The starting design was a nanobody (VHH) of 126 residues, modelled against the 50S ribosomal protein L7ae from Oscillospiraceae; the target sequence may be only one domain of that protein. Structures and outcomes alike were computed, and nothing here was measured in an assay. Numbering ran sequentially along each chain, not by an antibody scheme.

Target sequence: MKNSKRRWRKVNDRLLNFLGLCRRAGKMKIGCDTVIESVELKNAKLVLLANDISENTKKKVISAISGTTYEILDYSKDELSFALGKTCAVLSVEDEGFAKKLSELISNKGGTLND

Starting design: EVQLLESGGGLVQAGDSLRLSCAASGRTRSIRGMGWFRQAPGKEREFVAAIHWRFGDTYYADSVKGRFTISRDNAKNTVYLQMNSLKPEDTAIYYCAALTTVNGNSFYNEKSYNYWGQGTQVTVSS

Computed backbone of the complex, before any changes:
Amino acid sequence: MKNSKRRWRKVNDRLLNFLGLCRRAGKMKIGCDTVIESVELKNAKLVLLANDISENTKKKVISAISGTTYEILDYSKDELSFALGKTCAVLSVEDEGFAKKLSELISNKGGTLND
Amino acid sequence: EVQLLESGGGLVQAGDSLRLSCAASGRTRSIRGMGWFRQAPGKEREFVAAIHWRFGDTYYADSVKGRFTISRDNAKNTVYLQMNSLKPEDTAIYYCAALTTVNGNSFYNEKSYNYWGQGTQVTVSS
């Protein structure tokens, strides 16, 4: 059964909006094998994972990215895919400026804990 | 920004067990992993164990595999080190440390850790 229901995402999600900007600027690679290649070529500056990434894919990616920083986002594969217009469980950021800003946004994105 | 407070050290006999705790406070949302290192007199500080904060994946030095277990309680911002079958060579100051960024090598690498506790002494007599 395919989920055909539309789901609203918060309009002012700054992290998702900036990920979209990064993709439109041509500074992003998407997909497990593509991201691994991005790391092997030393182009990846940051690797981002959906919070529901399969265990198998997680292990494959993390074992291959020994020197590259990674983060787990508070977004599902479906949420990332919707925001980026392409199926996405894992992506790499290939620009230092975007990687730095994304890291800041990720560090500042809220839970209910200490500011 | 992040403060780490170790507890649970002490004097025990070989074969005994001991449980160390490390409570994090401050900007704990920045934590991506936590680990334990130890330094025996006259030796360099060495990696013992670490845990990925969100995924719960664990990492151990070969010298402690099967004897030590790292675990976490995210609600209490606390990591634990259960040390079983202690040996005199486990005698050291044990330091808790926290990572704010991770890669595939971060957990083992002392230089990757951003915050450190003051340490707790573990002494294992023969």

In the model, all three CDRs met the target. CDR3 lay along the target loop from S66 to T69 and the strand residue Y70 that follows it. There the binder's T101 packed on T69, V102 packed on Y70 and paired with it backbone to backbone, N103 packed on S66, G67 and T68, and G104 and N105 each made a backbone-to-backbone hydrogen bond with S66. In CDR2, H52 packed on Y70, while R54 hydrogen-bonded to the backbone of I72 and formed a salt bridge with D74. F55 lay against K58, I62 and I72, and D57 formed a salt bridge with K58 on a target helix, although the like charge of E55 was close. In CDR1, R32 packed on the target's E71 and formed a salt bridge with it.

Step 1 was a single replacement in CDR3, V to I at position 102. The valine packed on the target's Y70 and shared a backbone hydrogen bond with it. The predicted verdict on the replacement was reduced binding, so the starting design remained the working design. The model gave no placement of I102 that could be trusted, so its contacts can't be read. Isoleucine is slightly larger than valine, and the extra bulk may not have fitted.

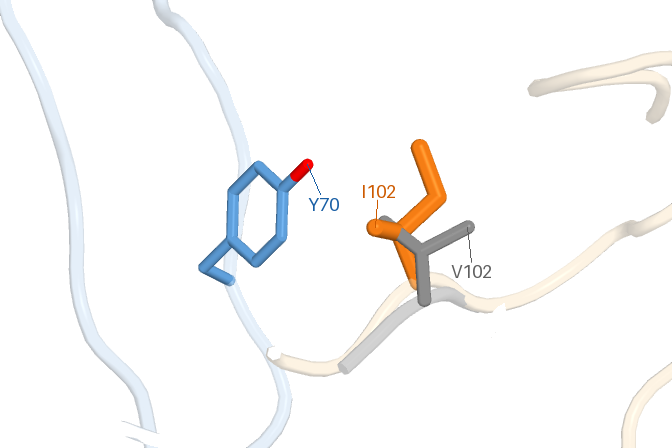
V to I at position 102, beside the target's Y70, with the old side chain in gray, the new one in orange and the target in blue. Only one of the repeated predictions is pictured each time, with dashes for its possible hydrogen bonds; only those that persist from model to model count as bonds in the text.

Step 2 combined three replacements: F to V at position 55 in CDR2, and G to L at 104 and N to E at 105 in CDR3. F55 had lain against K58, I62 and I72, while G104 and N105 held S66 through their backbones. Engineered into the binder together, these changes were predicted to give the target a far tighter partner, and they became the working design. V55 kept only I72. L104 kept the backbone bond to S66 and added packing on I62, while E105 hydrogen-bonded to S66 and packed on S66 and G67. A nonpolar leucine beside I62 plausibly helped, but this step can't divide the credit.

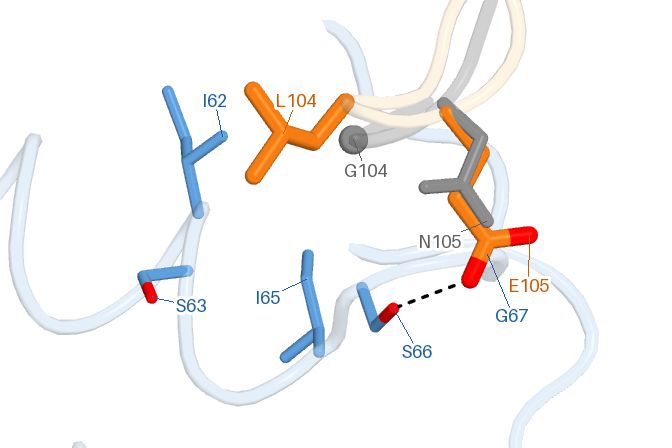
G to L at position 104 and N to E at position 105, near the target's I62, S63, I65, S66 and G67.

Step 3 changed Y to F at position 59 in CDR2, and V to N at 102 and N to Y at 103 in CDR3. Y59 only grazed the target's Y70, and V102 packed on that same residue. N103 now hydrogen-bonded to the backbone of G67 and packed on G67 and T68. For this triple variant, the predicted strength of binding shrank sharply, and the working design stayed as it was. None of the new side chains had a reliable position. The large ring at 103 may have been too much for a spot that held a small residue, though the three effects can't be separated.

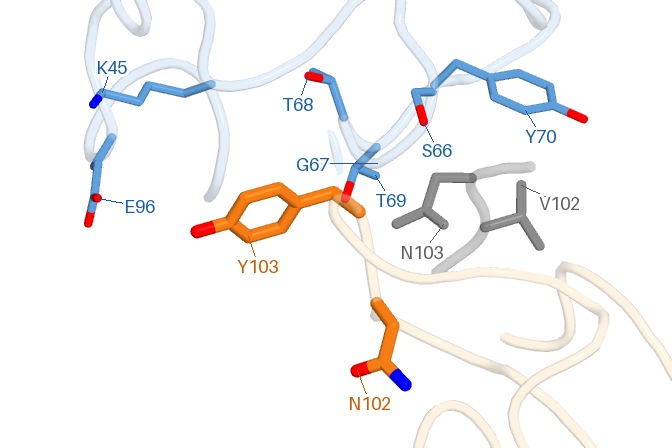
V to N at position 102 and N to Y at position 103, laid onto the earlier design's pose, near the target's S66, G67, T68, T69 and Y70.

Step 4 took R to Y at position 29 in CDR1, Y to W at 59 in CDR2 and E to Q at 105 in CDR3. In the working design, R29 formed a salt bridge with D115, the target's last residue. Y59 brushed Y70, and E105 hydrogen-bonded to S66 while packing on S66 and G67. With all three made, binding to the target was predicted to go down by a large margin, and the set was dropped. No dependable contacts came with the variant. Tyrosine can't replace arginine's charge opposite D115, which may have contributed.

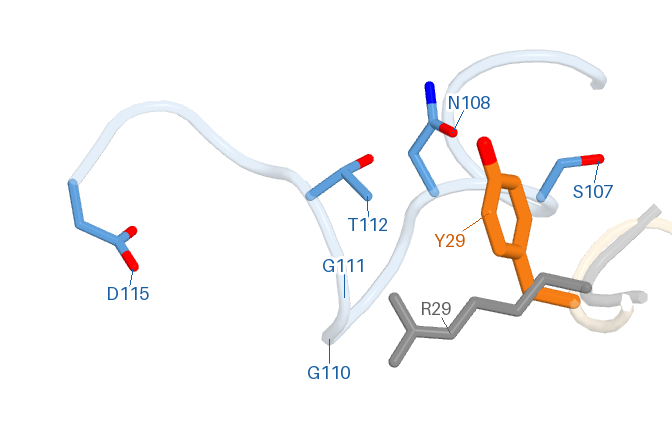
R to Y at position 29, near the target's S107, N108, G110, G111, T112 and D115.

Step 5 was N to S at position 103, alone. The asparagine hydrogen-bonded to the backbone of the target's G67 and packed on G67 and T68. The computed outcome was a complex plainly stabilized, and serine was carried forward. S103 still packed on G67 and T68 but no longer made the hydrogen bond, so the contacts alone don't explain the gain. Perhaps the smaller side chain simply sat more easily against this loop.

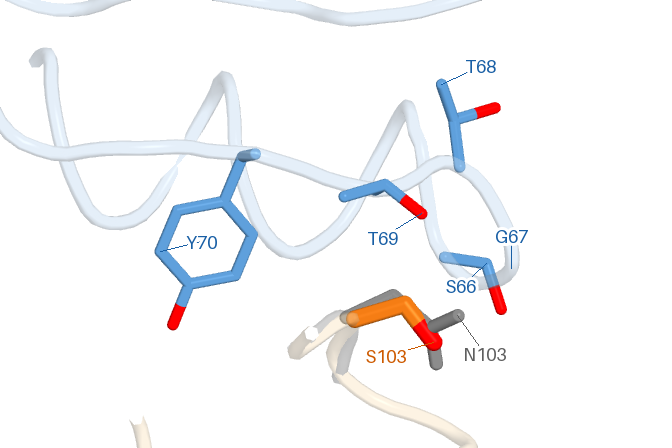
N to S at position 103, near the target's S66, G67, T68, T69 and Y70.

Step 6 returned to position 102 with V to T, again alone. The valine still packed on the target's Y70 and shared its backbone bond. Probably, on these predictions, the replacement left the binder holding the target far less tightly, and valine was kept. T102 had no trustworthy placement. Threonine is close to valine in size but carries a polar hydroxyl, so polarity may have been the trouble here.

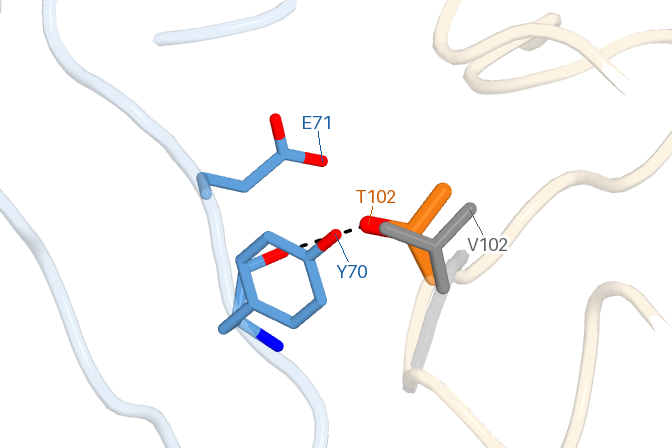
V to T at position 102, near the target's Y70 and E71.

Step 7 paired R to L at position 32 in CDR1 with V to L at 102 in CDR3. R32 packed on the target's E71, formed a salt bridge with it and, in the working design, also hydrogen-bonded to S107. V102 held Y70 as before. The predicted verdict on the pair was strongly reduced binding, and neither was kept. The variant's contacts couldn't be read with confidence. Leucine has no charge to offer E71, a likely part of the loss, but the step doesn't isolate it.

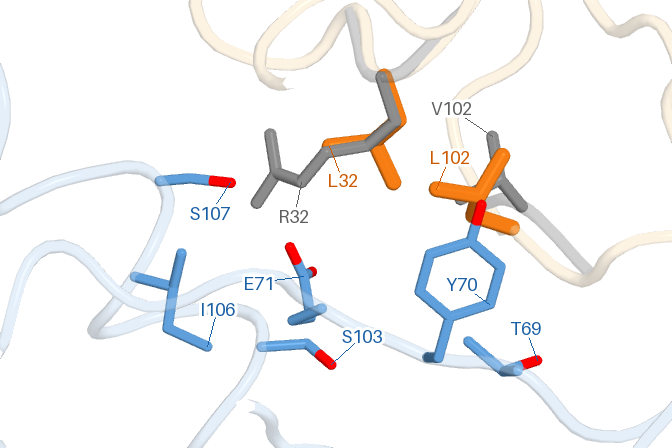
R to L at position 32 and V to L at position 102, laid onto the earlier design's pose, near the target's Y70, E71 and S107.

Step 8 joined R to K at position 54 in CDR2 with F to Y at 107 in CDR3. By this point R54 merely skimmed the target's I72, having lost the bonds it made in the starting design, and F107 skimmed Y70. Engineered together, the two were predicted to make the binder a tighter partner, a plain gain, and both entered the working design. K54 hydrogen-bonded to the backbone of I72 and packed on it, while Y107 hydrogen-bonded to Y70. Tyrosine has a hydroxyl that phenylalanine lacks, which fits the new bond; how much each replacement gave is unknown.

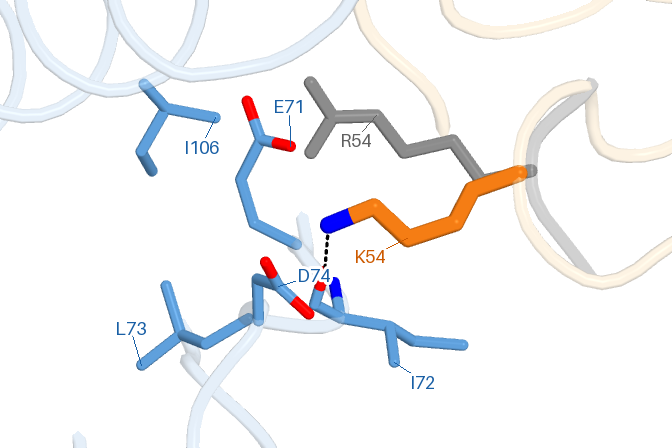
R to K at position 54, near the target's E71, I72, L73, D74 and I106.

Step 9 was D to G at position 57 in CDR2. The aspartate formed a salt bridge with the target's K58, with the like charge of E55 nearby. For the glycine variant, the predicted strength of binding shrank greatly, and aspartate stayed. The model settled on no reliable pose. Glycine has no side chain to pair with K58, and losing that attraction probably cost more than relief from E55 returned.

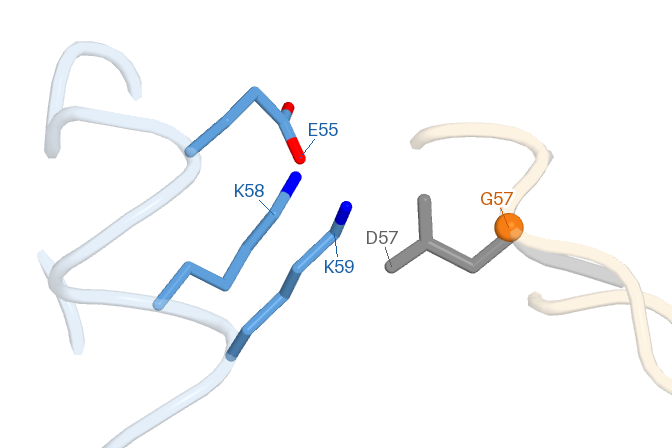
D to G at position 57, near the target's E55, K58 and K59.

Step 10 was H to W at position 52 in CDR2, where the histidine packed on the target's Y70. With this replacement made, binding was predicted to go down steeply, and histidine remained. No contacts of W52 could be trusted. Tryptophan is aromatic too but much larger, so lack of room is a reasonable guess.

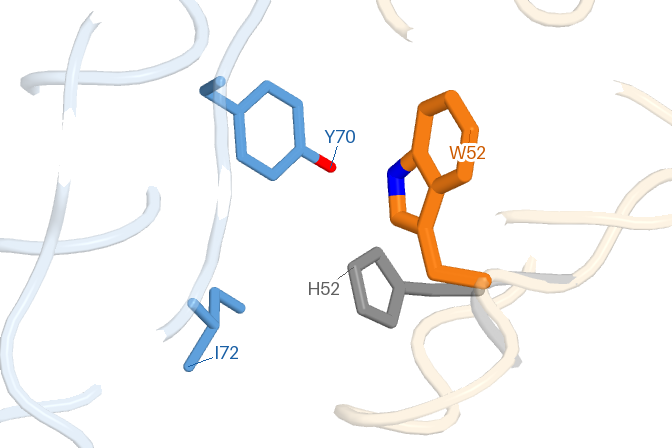
H to W at position 52, laid onto the earlier design's pose, near the target's Y70 and I72.

Step 11 changed V to Q at position 102 and E to N at 105, both in CDR3. V102 packed on the target's Y70; E105 hydrogen-bonded to S66 and packed on S66 and G67. The computed outcome was a complex heavily destabilized, and the working design was unchanged. Again the new side chains had no dependable placement. Glutamine is longer and more polar than valine, which may have hurt at 102, but the share due to 105 is unresolved.

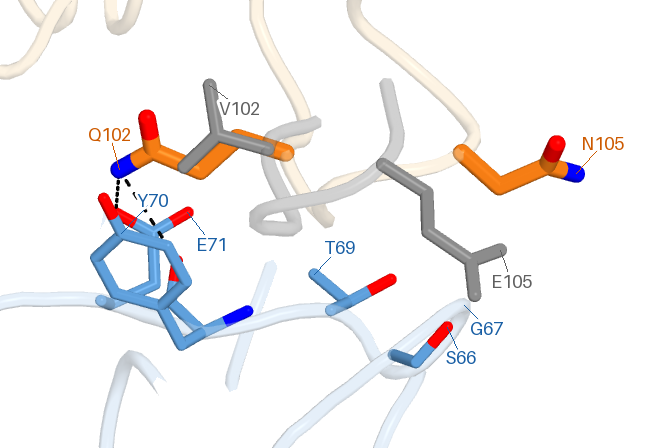
V to Q at position 102 and E to N at position 105, near the target's S66, G67, T69, Y70 and E71.

Step 12 was L to G at position 104, alone. The leucine packed on the target's I62 and S66 and made a backbone hydrogen bond with S66. Probably, as predicted, the replacement left the binder holding the target less tightly, and leucine was retained. G104 kept the backbone bond but lost the packing, and a new hydrogen bond from the binder's S103 to the backbone of S66 didn't make up for it. The missing nonpolar side chain is the likely cause.

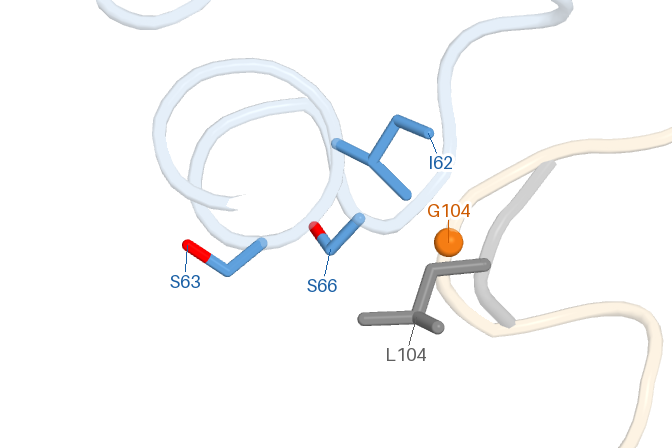
L to G at position 104, near the target's I62, S63 and S66.

Step 13 changed R to F at position 32 in CDR1, D to M at 57 in CDR2 and Y to F at 107 in CDR3. R32 formed a salt bridge with the target's E71 and a hydrogen bond to S107, D57 paired with K58, and Y107 hydrogen-bonded to Y70. The predicted verdict on the trio was severely reduced binding, and it was set aside. No confident contacts replaced the old ones. Two charged partners were swapped for uncharged residues, a probable source of loss, though no single change can be blamed.

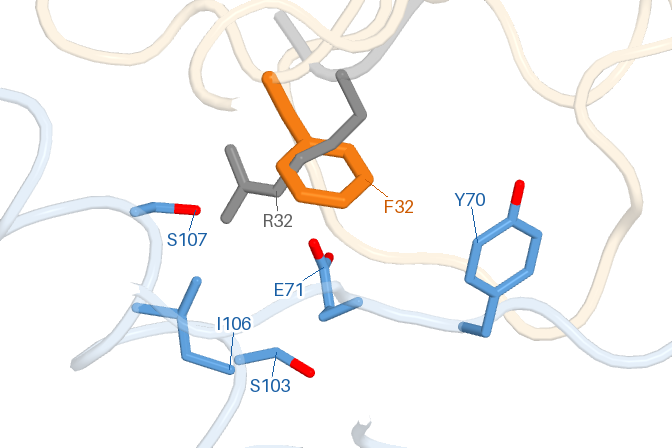
R to F at position 32, near the target's Y70, E71, S103, I106 and S107.

Step 14 changed R to V at position 32 in CDR1, and H to I at 52 and K to Y at 54 in CDR2. R32 held the target's E71 and S107, H52 packed on Y70, and K54 packed on I72 and hydrogen-bonded to its backbone. Engineered together, they were predicted to make the binder a far looser partner, and the working design stood. The variant's pose was too uncertain to read. Valine can't supply the charge that faced E71, which may explain part of the drop.

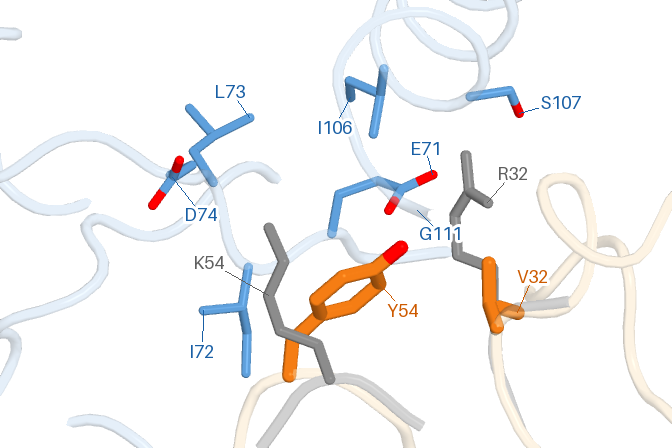
R to V at position 32 and K to Y at position 54, laid onto the earlier design's pose, near the target's E71, I72, D74 and S107.

Step 15 was S to R at position 30 in CDR1, where the serine just touched the target's S107. For this variant, the predicted strength of binding persisted, about the same as before, and the replacement was not carried forward. R30 also just touched S107. The added charge apparently found no partner at this edge.

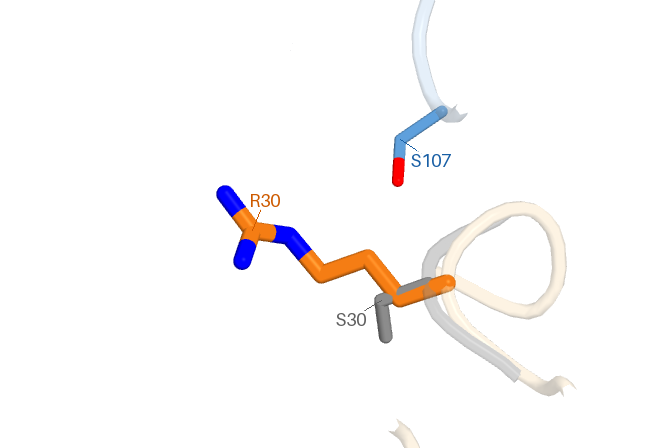
S to R at position 30, near the target's S107.

Step 16 changed three CDR3 residues: V to M at position 102, S to I at 103 and Y to R at 107. V102 packed on the target's Y70, S103 on G67 and T68, and Y107 hydrogen-bonded to Y70. With all three made, binding was predicted to fall drastically, and none was adopted. The new contacts couldn't be established. Larger side chains at both 102 and 103 may have crowded the loop, but the effects remain entangled.

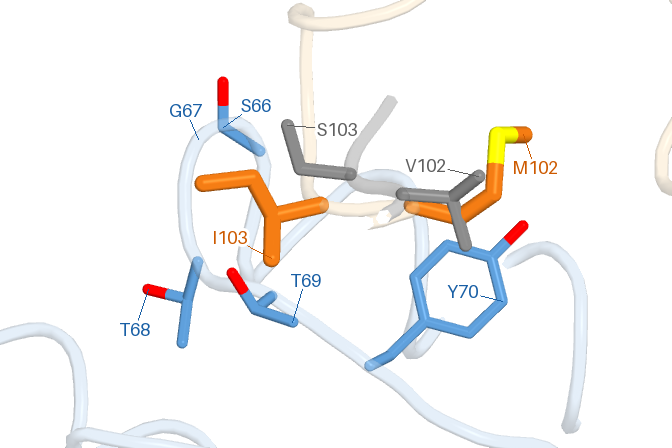
V to M at position 102 and S to I at position 103, laid onto the earlier design's pose, near the target's S66, G67, T68, T69 and Y70.

Step 17 paired R to V at position 32 in CDR1 with S to T at 103 in CDR3. R32 held the target's E71 and S107, and S103 packed on G67 and T68. The computed outcome was a strongly destabilized complex, so the working design was retained. V32 only grazed E71, while T103 still packed on G67 and T68. E105 gained a hydrogen bond to the backbone of G67, but H52 lost its packing on Y70, and L104 lost both its backbone bond to S66 and its packing there. Loss of the charge facing E71 is the likelier cause, though not a proven one.

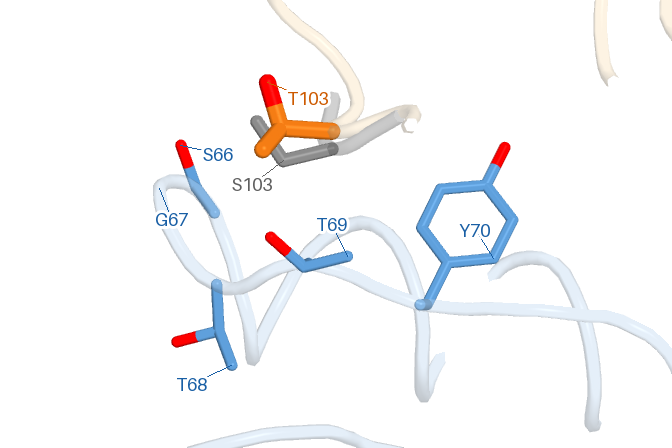
S to T at position 103, near the target's S66, G67, T68, T69 and Y70.

The best design overall was the one reached at step 8, predicted to bind far better than the start. It carried K54, V55, S103, L104, E105 and Y107.

Final design: EVQLLESGGGLVQAGDSLRLSCAASGRTRSIRGMGWFRQAPGKEREFVAAIHWKVGDTYYADSVKGRFTISRDNAKNTVYLQMNSLKPEDTAIYYCAALTTVSLESYYNEKSYNYWGQGTQVTVSS

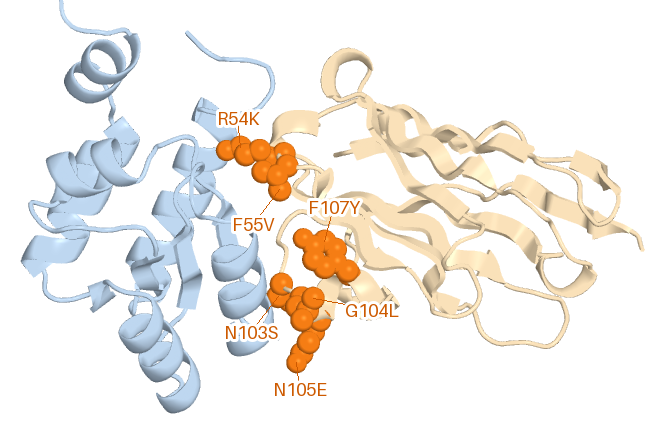
The whole final complex, with the target in pale blue, the binder in pale orange and the side chains that differ from the start as orange spheres.

Taken together, the predictions favored a binder whose CDR3 runs along the target's S66 to Y70, with CDR2 and CDR1 holding the neighboring I72, K58 and E71. Position 102 wants valine: isoleucine and threonine each lost on their own, and every other residue tried there lost in company, so both added size and added polarity look risky against Y70. Position 103 wants a small polar residue. Serine beat asparagine directly, while tyrosine, isoleucine and threonine appeared only in losing combinations. Position 104 wants a nonpolar side chain to reach I62, and the return to glycine supports leucine there directly.

Charge matters at two places. D57 should stay to pair with K58, since glycine alone was costly. R32 should probably stay opposite E71, since leucine, phenylalanine and valine all accompanied large losses, though never alone. H52 is best left against Y70, and tryptophan is best avoided there.

Other lessons are softer. Glutamate at 105, lysine at 54 and tyrosine at 107 arrived in winning combinations, and changing them later came only with losses, always alongside other replacements. V55 also came with a gain but was never tested alone. Positions 29 and 59 changed only within losing groups, so their own preferences are unknown, and position 30 seemed indifferent to arginine. What to avoid, then, is bulk against the S66 to T69 loop, polar groups at 102, and the loss of charges that face K58 or E71.